## The starting design

The target was serine acetyltransferase, an enzyme of cysteine biosynthesis, and the binder was a 122-residue nanobody. All structures and binding outcomes here were predicted from modelled complexes, not measured.

Target sequence: MTFQVDIHPAAKIGRGIMLDHATGIVVGETAVIENDVSILQSVTLGGTGKSGGDRHPKIREGVMIGAGAKILGNIEVGRGAKIGAGSVVLQPVPPHTTAAGVPARIVGKPDSDKPSMDMDQHFKRY

Starting nanobody: QVQLQESGGGSVQAGGSLTLSCAASGYIYDNPVNGWFRQAPGKENEGVAAIASKSGSTTYADSVKGRFTISRDNAKDTVYLRMNSLKPEDTAIYYCASIPLDVPFYESSIYWGQGTQVTVSS

In silico complex, binder last:
Amino acid sequence: MTFQVDIHPAAKIGRGIMLDHATGIVVGETAVIENDVSILQSVTLGGTGKSGGDRHPKIREGVMIGAGAKILGNIEVGRGAKIGAGSVVLQPVPPHTTAAGVPARIVGKPDSDKPSMDMDQHFKRY
Amino acid sequence: QVQLQESGGGSVQAGGSLTLSCAASGYIYDNPVNGWFRQAPGKENEGVAAIASKSGSTTYADSVKGRFTISRDNAKDTVYLRMNSLKPEDTAIYYCASIPLDVPFYESSIYWGQGTQVTVSS
């Protein structure tokens, strides 16, 4: 069994961090992970490698990051945001929102994508 | 390793257009996300646009929506950024990026081109 976690020693990491199934996690030199963040396996907090300096993500308090997500560049993931599994996040994520997809988009409030589910009169009949 | 080469940069007056190209060579990953990033003088690097190679899904920074279009020619392994209605604020070094998917975490790298300068004068 091998732990395959590459957290740069200069990364600034708060308290109460949960690394669930902490295999395949990569955290770059200038990344910031605030308190109470949850990170699942195969997550990358990667830099934009074209300039020195502050080039890695800023993960604010209480963020949840799904397995396989890649968050890249000096972008902020706001307090309490959720990152969908497998997402590729290249833009800032507002607080208390969900970003999902490849490339990731803000899917808005939890019920913003319910039009198809709310319009599913076929399911109700079935 | 995939190698990326940008072209198409240059100087243009405000309101003008440019198209950047990014050709991939060497080892070509099967399902990358390709993107354009830029760094203006005195500013941090920012994502401009991205496209998923298989689905064709795109995303754009708010500052460029409606003016910039990213596209990909999968047969040529080339990504384009068509930039219309250019503003002085778009002046930056533009970098092409490739982000492989479905690879082990130790290959979870962002591959970068060398950059191409875009200068928009008023």

Numbering ran sequentially along each chain, not by an antibody scheme. The nanobody used its framework as well as its CDR loops. Framework residues Phe37, Asn45 and Trp112 gathered around target Thr48. In CDR1, Val33 met target Val88, while CDR2 lay along target Val102, Pro103 and Arg105. In CDR3, Ile99 rested against target Lys70, Leu72 and Leu90, and Phe105 against target Gln4 and Gly24. Each variant was built on the best design so far, called the template.

## Variant 1

The substitutions were proline 32 to valine in CDR1 and valine 103 to glutamate in CDR3. Neither original residue had a steady target contact. With both, the binder was predicted to grip the target better, and it became the template. The new residues made no lasting contact either, so any benefit was probably indirect, perhaps through loop shape.

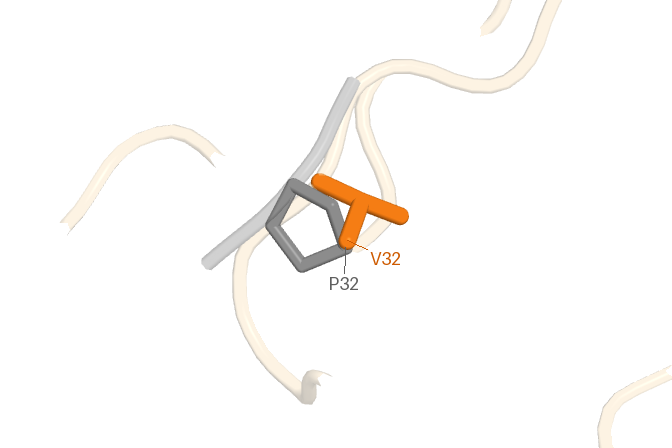
Proline 32 to valine, with the old side chain gray and the new orange; target residues, otherwise blue, were too distant to draw. These views use one predicted model apiece and draw its polar contacts as dashes; a bond that most other predictions lack is treated as absent in the text.

## Variant 2

Threonine 58 in CDR2 was changed to leucine, and phenylalanine 105 to tyrosine. In the template, Thr58 made a backbone hydrogen bond to target Arg105, and Phe105 now lay against target Thr44, Lys70 and Leu72. The modelled binder held the target less firmly, and the template stayed. Leu58 kept the bond, but Tyr105 left its patch, possibly because the added hydroxyl was costly to bury there.

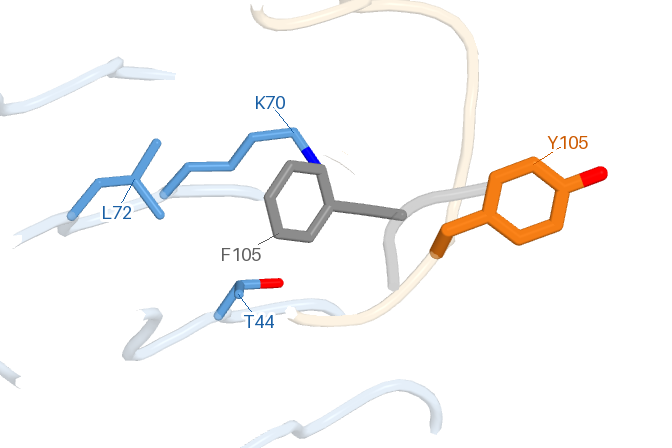
Phenylalanine 105 to tyrosine, with target Thr44, Lys70 and Leu72.

## Variant 3

In CDR3, leucine 101 went to tryptophan and phenylalanine 105 to threonine. Leu101 had grazed target Val88 and Val102, while Phe105 covered its patch. Predicted binding worsened, and both substitutions were dropped. Trp101 pressed against both valines, but Thr105 only brushed target Thr44 and Lys70. Losing the phenyl ring may have outweighed the new packing.

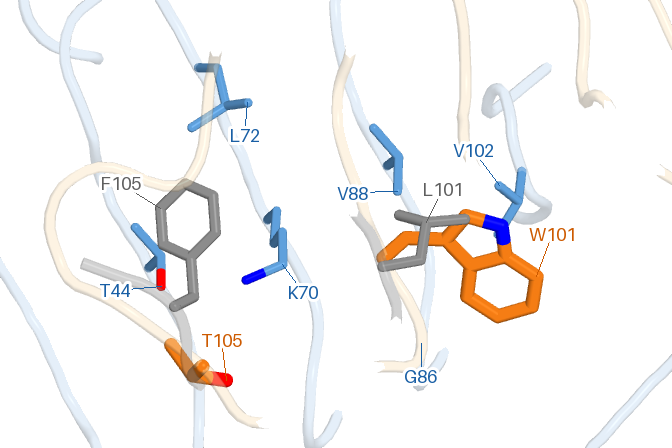
Leucine 101 to tryptophan and phenylalanine 105 to threonine, with target Thr44, Lys70, Leu72, Val88 and Val102.

## Variant 4

Serine 55 in CDR2 was changed to valine, and glutamate 107 in CDR3 to arginine. Ser55 had skimmed target Val102, and Glu107 had hydrogen-bonded to target His56 and the Gly47 backbone. The prediction was that binding would weaken, so the template stood. Neither replacement engaged the target steadily. Arginine probably could not stand in for a carboxylate as a hydrogen-bond acceptor.

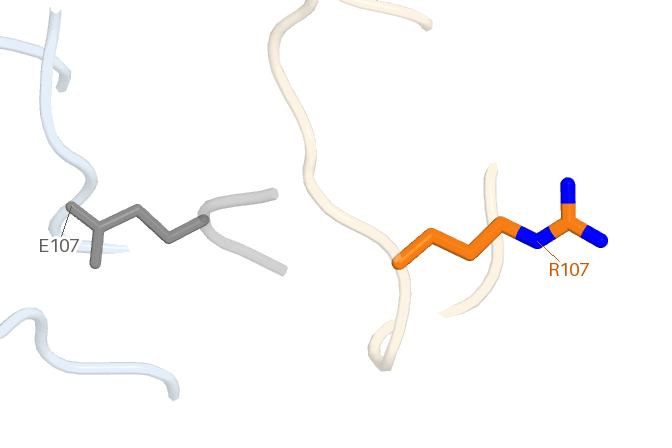
Glutamate 107 to arginine, with the old binder overlaid on the new pose and no target residue near enough to draw.

## Variant 5

This variant took valine 33 to alanine and, in CDR2, serine 57 to proline. Val33 had contacted target Val88, and Ser57 had hydrogen-bonded to target Arg105. The binder was predicted to grip far worse and was discarded. It could not be placed reliably on the target, leaving its contacts unknown. Lost packing or a backbone constrained by proline could have been responsible.

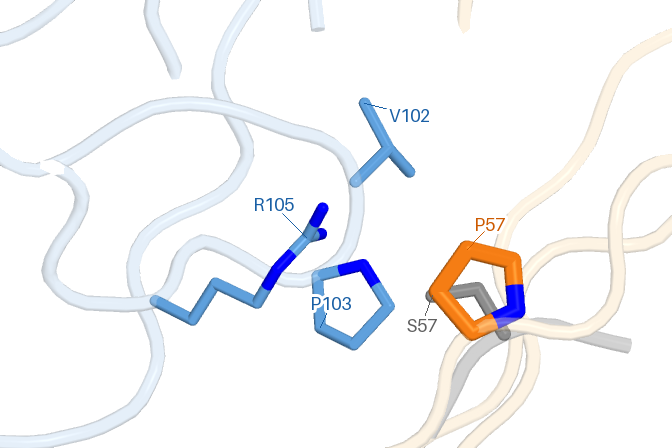
Serine 57 to proline, with target Val102, Pro103 and Arg105.

## Variant 6

Valine 33, beside target Val88, went to isoleucine, and phenylalanine 105, on target Thr44, Lys70 and Leu72, went to serine. The modelled binder held the target much less firmly and was set aside. Ile33 additionally reached target Val102 and Pro103, but Ser105 merely grazed target Thr44, and binder Ile99 lost target Leu72. Uncovering that hydrophobic surface seemed the likelier cost, though the pair could not be separated.

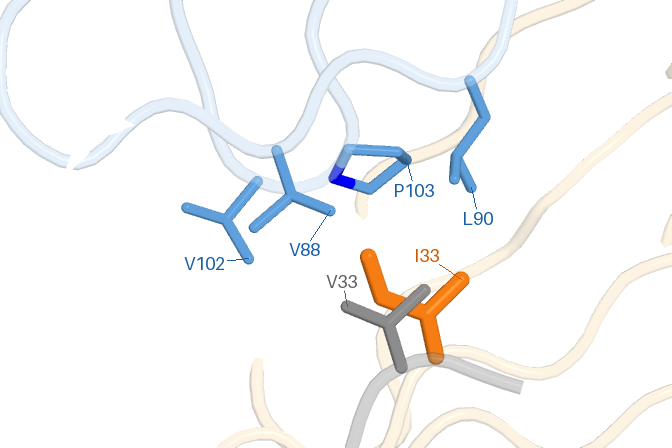
Valine 33 to isoleucine, with target Val88, Leu90, Val102 and Pro103.

## Variant 7

In CDR1, tyrosine 29 was changed to proline and asparagine 34 to aspartate. Neither had touched the target consistently. Computed binding improved, and both substitutions entered the template. Pro29 and Asp34 also lacked steady contacts, so direct interactions did not explain the gain. Proline may have stiffened the loop in a useful shape.

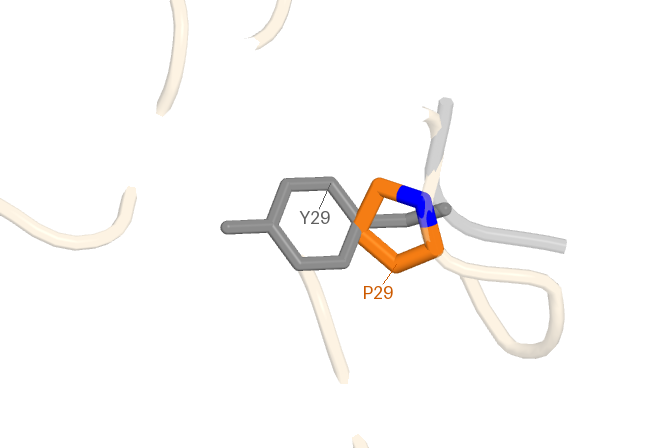
Tyrosine 29 to proline, with no target residue within drawing range.

## Variant 8

Isoleucine 28 in CDR1 went to threonine, and aspartate 102 in CDR3 to asparagine. Neither had a regular partner on the target. Binding was expected to stay about the same, and the template was retained. The replacements found no partners either, consistent with the unchanged outcome.

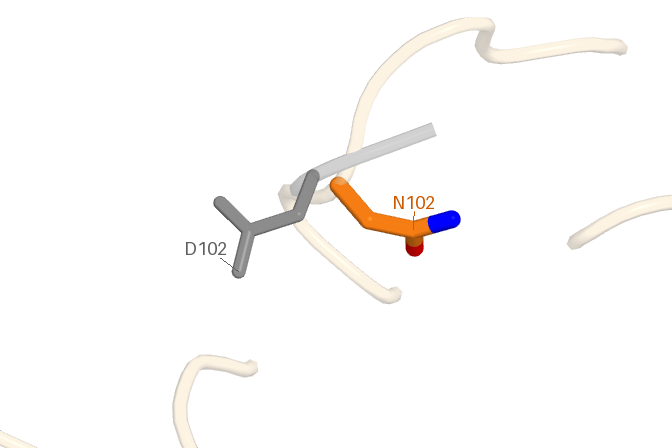
Aspartate 102 to asparagine, with no target residue close enough to show.

## Variant 9

The substitutions were threonine 58 to aspartate and isoleucine 99 to phenylalanine. Thr58 had its backbone bond to target Arg105, and Ile99 sat against target Leu72 and Leu90. The binder was predicted to grip worse, and neither change was kept. Asp58 preserved the bond, and Phe99 extended to target Thr48, which binder Phe37 lost. The larger ring may have displaced existing packing.

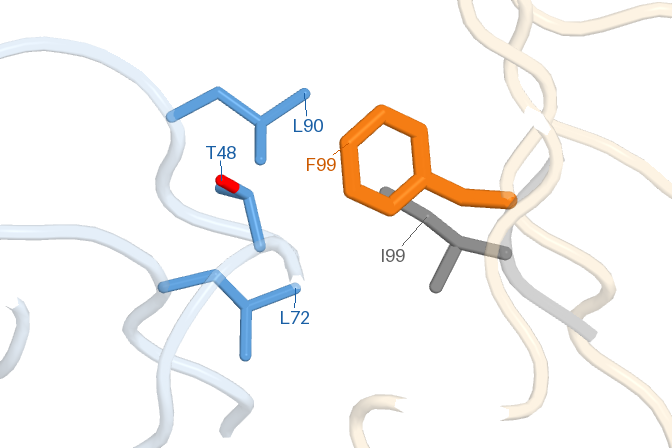
Isoleucine 99 to phenylalanine, with target Thr48, Leu72 and Leu90.

## Variant 10

Aspartate 102 to asparagine was paired with serine 109 to aspartate, both at CDR3 positions without steady target contacts. The modelled binder held the target far more firmly and became the template.

Asn102 made a backbone hydrogen bond to target Lys70, while binder Glu103 and Pro104 settled against target Ser42 and Gly24, respectively. Asp109 had no stable contact. Since Asn102 had brought no gain alongside Thr28, moving the negative charge along the loop may have been what seated CDR3.

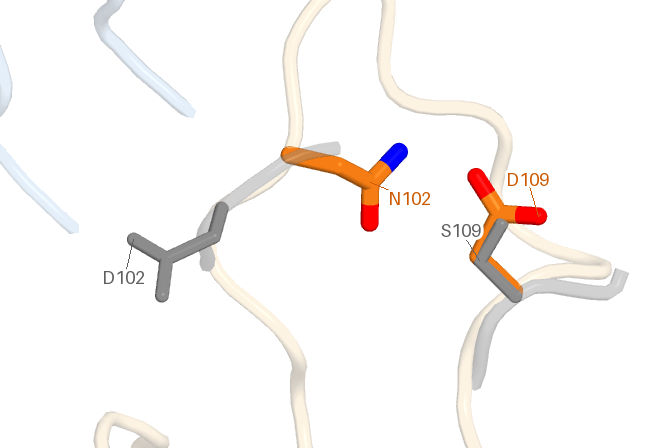
Aspartate 102 to asparagine and serine 109 to aspartate, with no target residue near enough to draw.

## Variant 11

Isoleucine 28, which had no steady contact, went to threonine, and asparagine 102, bonded through backbone to target Lys70, returned to aspartate. Predicted binding worsened sharply, and the template stayed. That bond disappeared, along with the packing of binder Glu103 and Pro104. Thr28 remained unengaged and had appeared tolerable in variant 8, which pointed to Asp102. It may have disturbed a loop that now also carried Asp109.

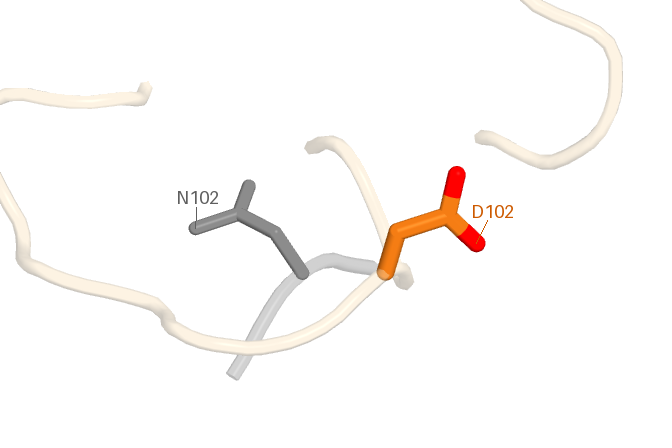
Asparagine 102 to aspartate, with no target residue within drawing range.

## Variant 12

In CDR3, leucine 101 was changed to isoleucine and tyrosine 106 to alanine. Leu101 had leaned on target Val102, and Tyr106 on target Asp6 and Val26. Binding was predicted to weaken, and the variant was dropped. Ile101 kept its contact, but Ala106 had none, and binder residues 102 to 104 lost interactions too. The tyrosine ring had plausibly helped hold that stretch down.

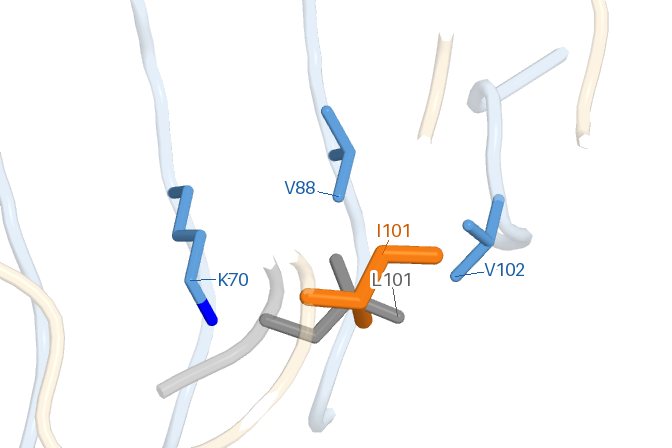
Leucine 101 to isoleucine, with target Lys70, Val88 and Val102.

## Variant 13

Valine 33 went to phenylalanine, and isoleucine 110 in CDR3 to lysine. Val33 had met target Val88, while Ile110 lightly touched target Gly47 and Leu72. The computed grip was far worse, so the template stood. Phe33 also reached target Val102 and Pro103, Lys110 had no steady contact, and the binder shifted, losing its backbone bond to target Gln91. Added bulk or charge may have moved it, and a new salt bridge from binder Asp109 to target Arg55 did not compensate.

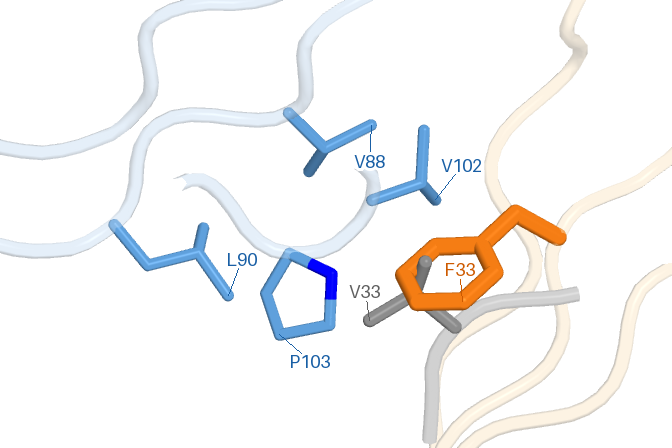
Valine 33 to phenylalanine, with target Val88, Leu90, Val102 and Pro103.

## Variant 14

Threonine 58 was changed to valine and phenylalanine 105 to serine. Thr58 had brushed target Pro103 and Arg105, while Phe105 covered its usual patch and made a backbone hydrogen bond to target Thr44. The modelled binder held on much less firmly and was discarded. Val58 gained a backbone bond to target Arg105, but Ser105 only skimmed target Val26 and Thr44. Every replacement of Phe105 had accompanied a predicted loss, suggesting that the patch suited a plain aromatic ring.

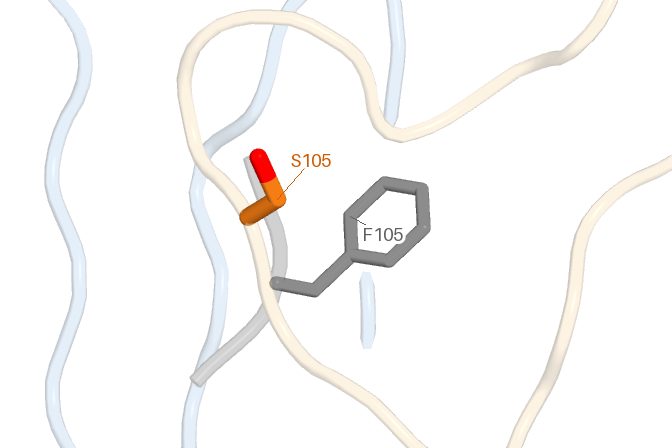
Phenylalanine 105 to serine, with the old binder overlaid on the new pose and no target residue close enough to show.

## Variant 15

Threonine 59 in CDR2 and isoleucine 110 both went to tyrosine. Thr59 had rested on target Pro103, and Ile110 had grazed target Gly47 and Leu72. Predicted binding worsened greatly, and neither was carried forward. Tyr59 added contact with target Gln91, but Tyr110 found no partner, and backbone bonds to target Gln91 and Lys70 were lost. Either ring may have been too bulky for the existing fit.

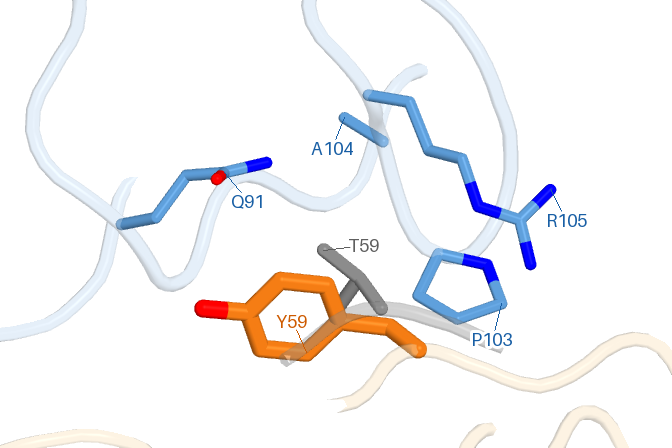
Threonine 59 to tyrosine, with target Gln91, Pro103, Ala104 and Arg105.

## Variant 16

Glutamate 103 was returned to valine and aspartate 109 to serine. Glu103 had lain against target Ser42, while Asp109 had no steady contact. Binding was expected to weaken greatly, and the template was kept. Neither restored residue engaged the target, and binder Asn45 lost its hydrogen bond and packing with target Thr48. One or both acidic residues probably supported the wider pose indirectly.

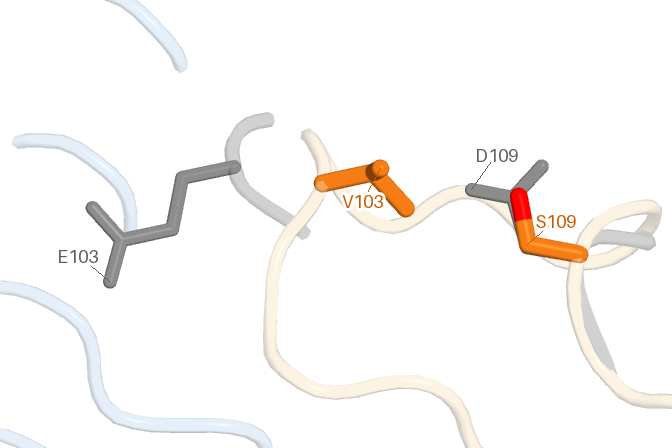
Glutamate 103 to valine and aspartate 109 to serine, with the old binder overlaid on the new pose and no target residue in drawing range.

## Variant 17

Isoleucine 51 in CDR2 and leucine 101 were both changed to proline. Ile51 had just reached target Pro103, and Leu101 had leaned on target Val102. The binder was predicted to grip worse, and the template stayed. Pro51 kept its marginal contact, whereas Pro101 left that valine and only brushed target Lys70. Lost hydrophobic reach or backbone strain could have accounted for the decline.

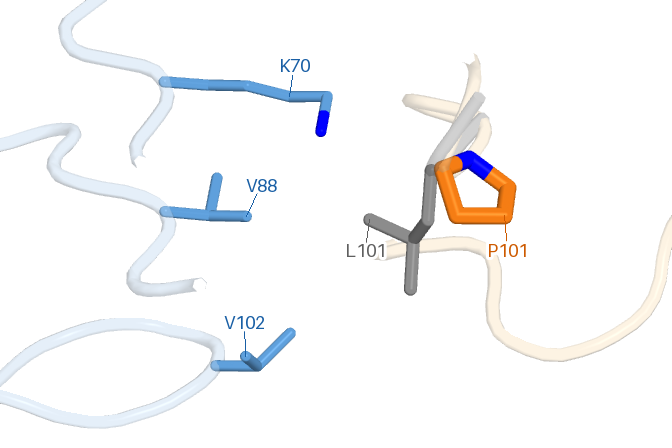
Leucine 101 to proline, with target Lys70, Val88 and Val102.

## The final design

Variant 10 was the best overall, with a confidently modelled interface and far better predicted binding than the start. It carried tyrosine 29 to proline, proline 32 to valine, asparagine 34 to aspartate, aspartate 102 to asparagine, valine 103 to glutamate and serine 109 to aspartate.

Final nanobody: QVQLQESGGGSVQAGGSLTLSCAASGYIPDNVVDGWFRQAPGKENEGVAAIASKSGSTTYADSVKGRFTISRDNAKDTVYLRMNSLKPEDTAIYYCASIPLNEPFYESDIYWGQGTQVTVSS

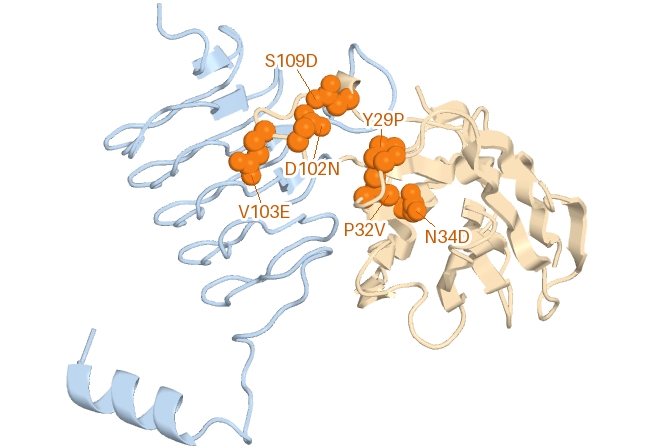
The final complex, with the target pale blue, the binder pale orange and side chains differing from the start as orange spheres.

## What the predictions favored

In CDR3, the predictions favored phenylalanine at 105 against target Thr44, Lys70 and Leu72, and tyrosine at 106 over target Asp6 and Val26. An acidic side chain suited 107, where glutamate hydrogen-bonded to target Gly47 and His56 and formed a salt bridge with target Arg55. Asn102, Glu103 and Asp109 were best kept together in the binder, although Asp109 made no steady contact.

Moderately sized aliphatic residues at binder positions 33, 99 and 101 matched the target's exposed valines and leucines. Framework Phe37, Asn45 and Trp112 enclosed target Thr48, and the binder's small Ala50 and Thr59 fitted against target Pro103.

Because substitutions came in pairs, individual effects remained inferences. Still, the predictions argued against removing the binder's rings at 105 or 106, reversing the charge at 107, putting proline at 51, 57 or 101, or adding bulk at 33, 59, 99 or 110. Larger side chains often touched more of the target while contacts elsewhere were lost.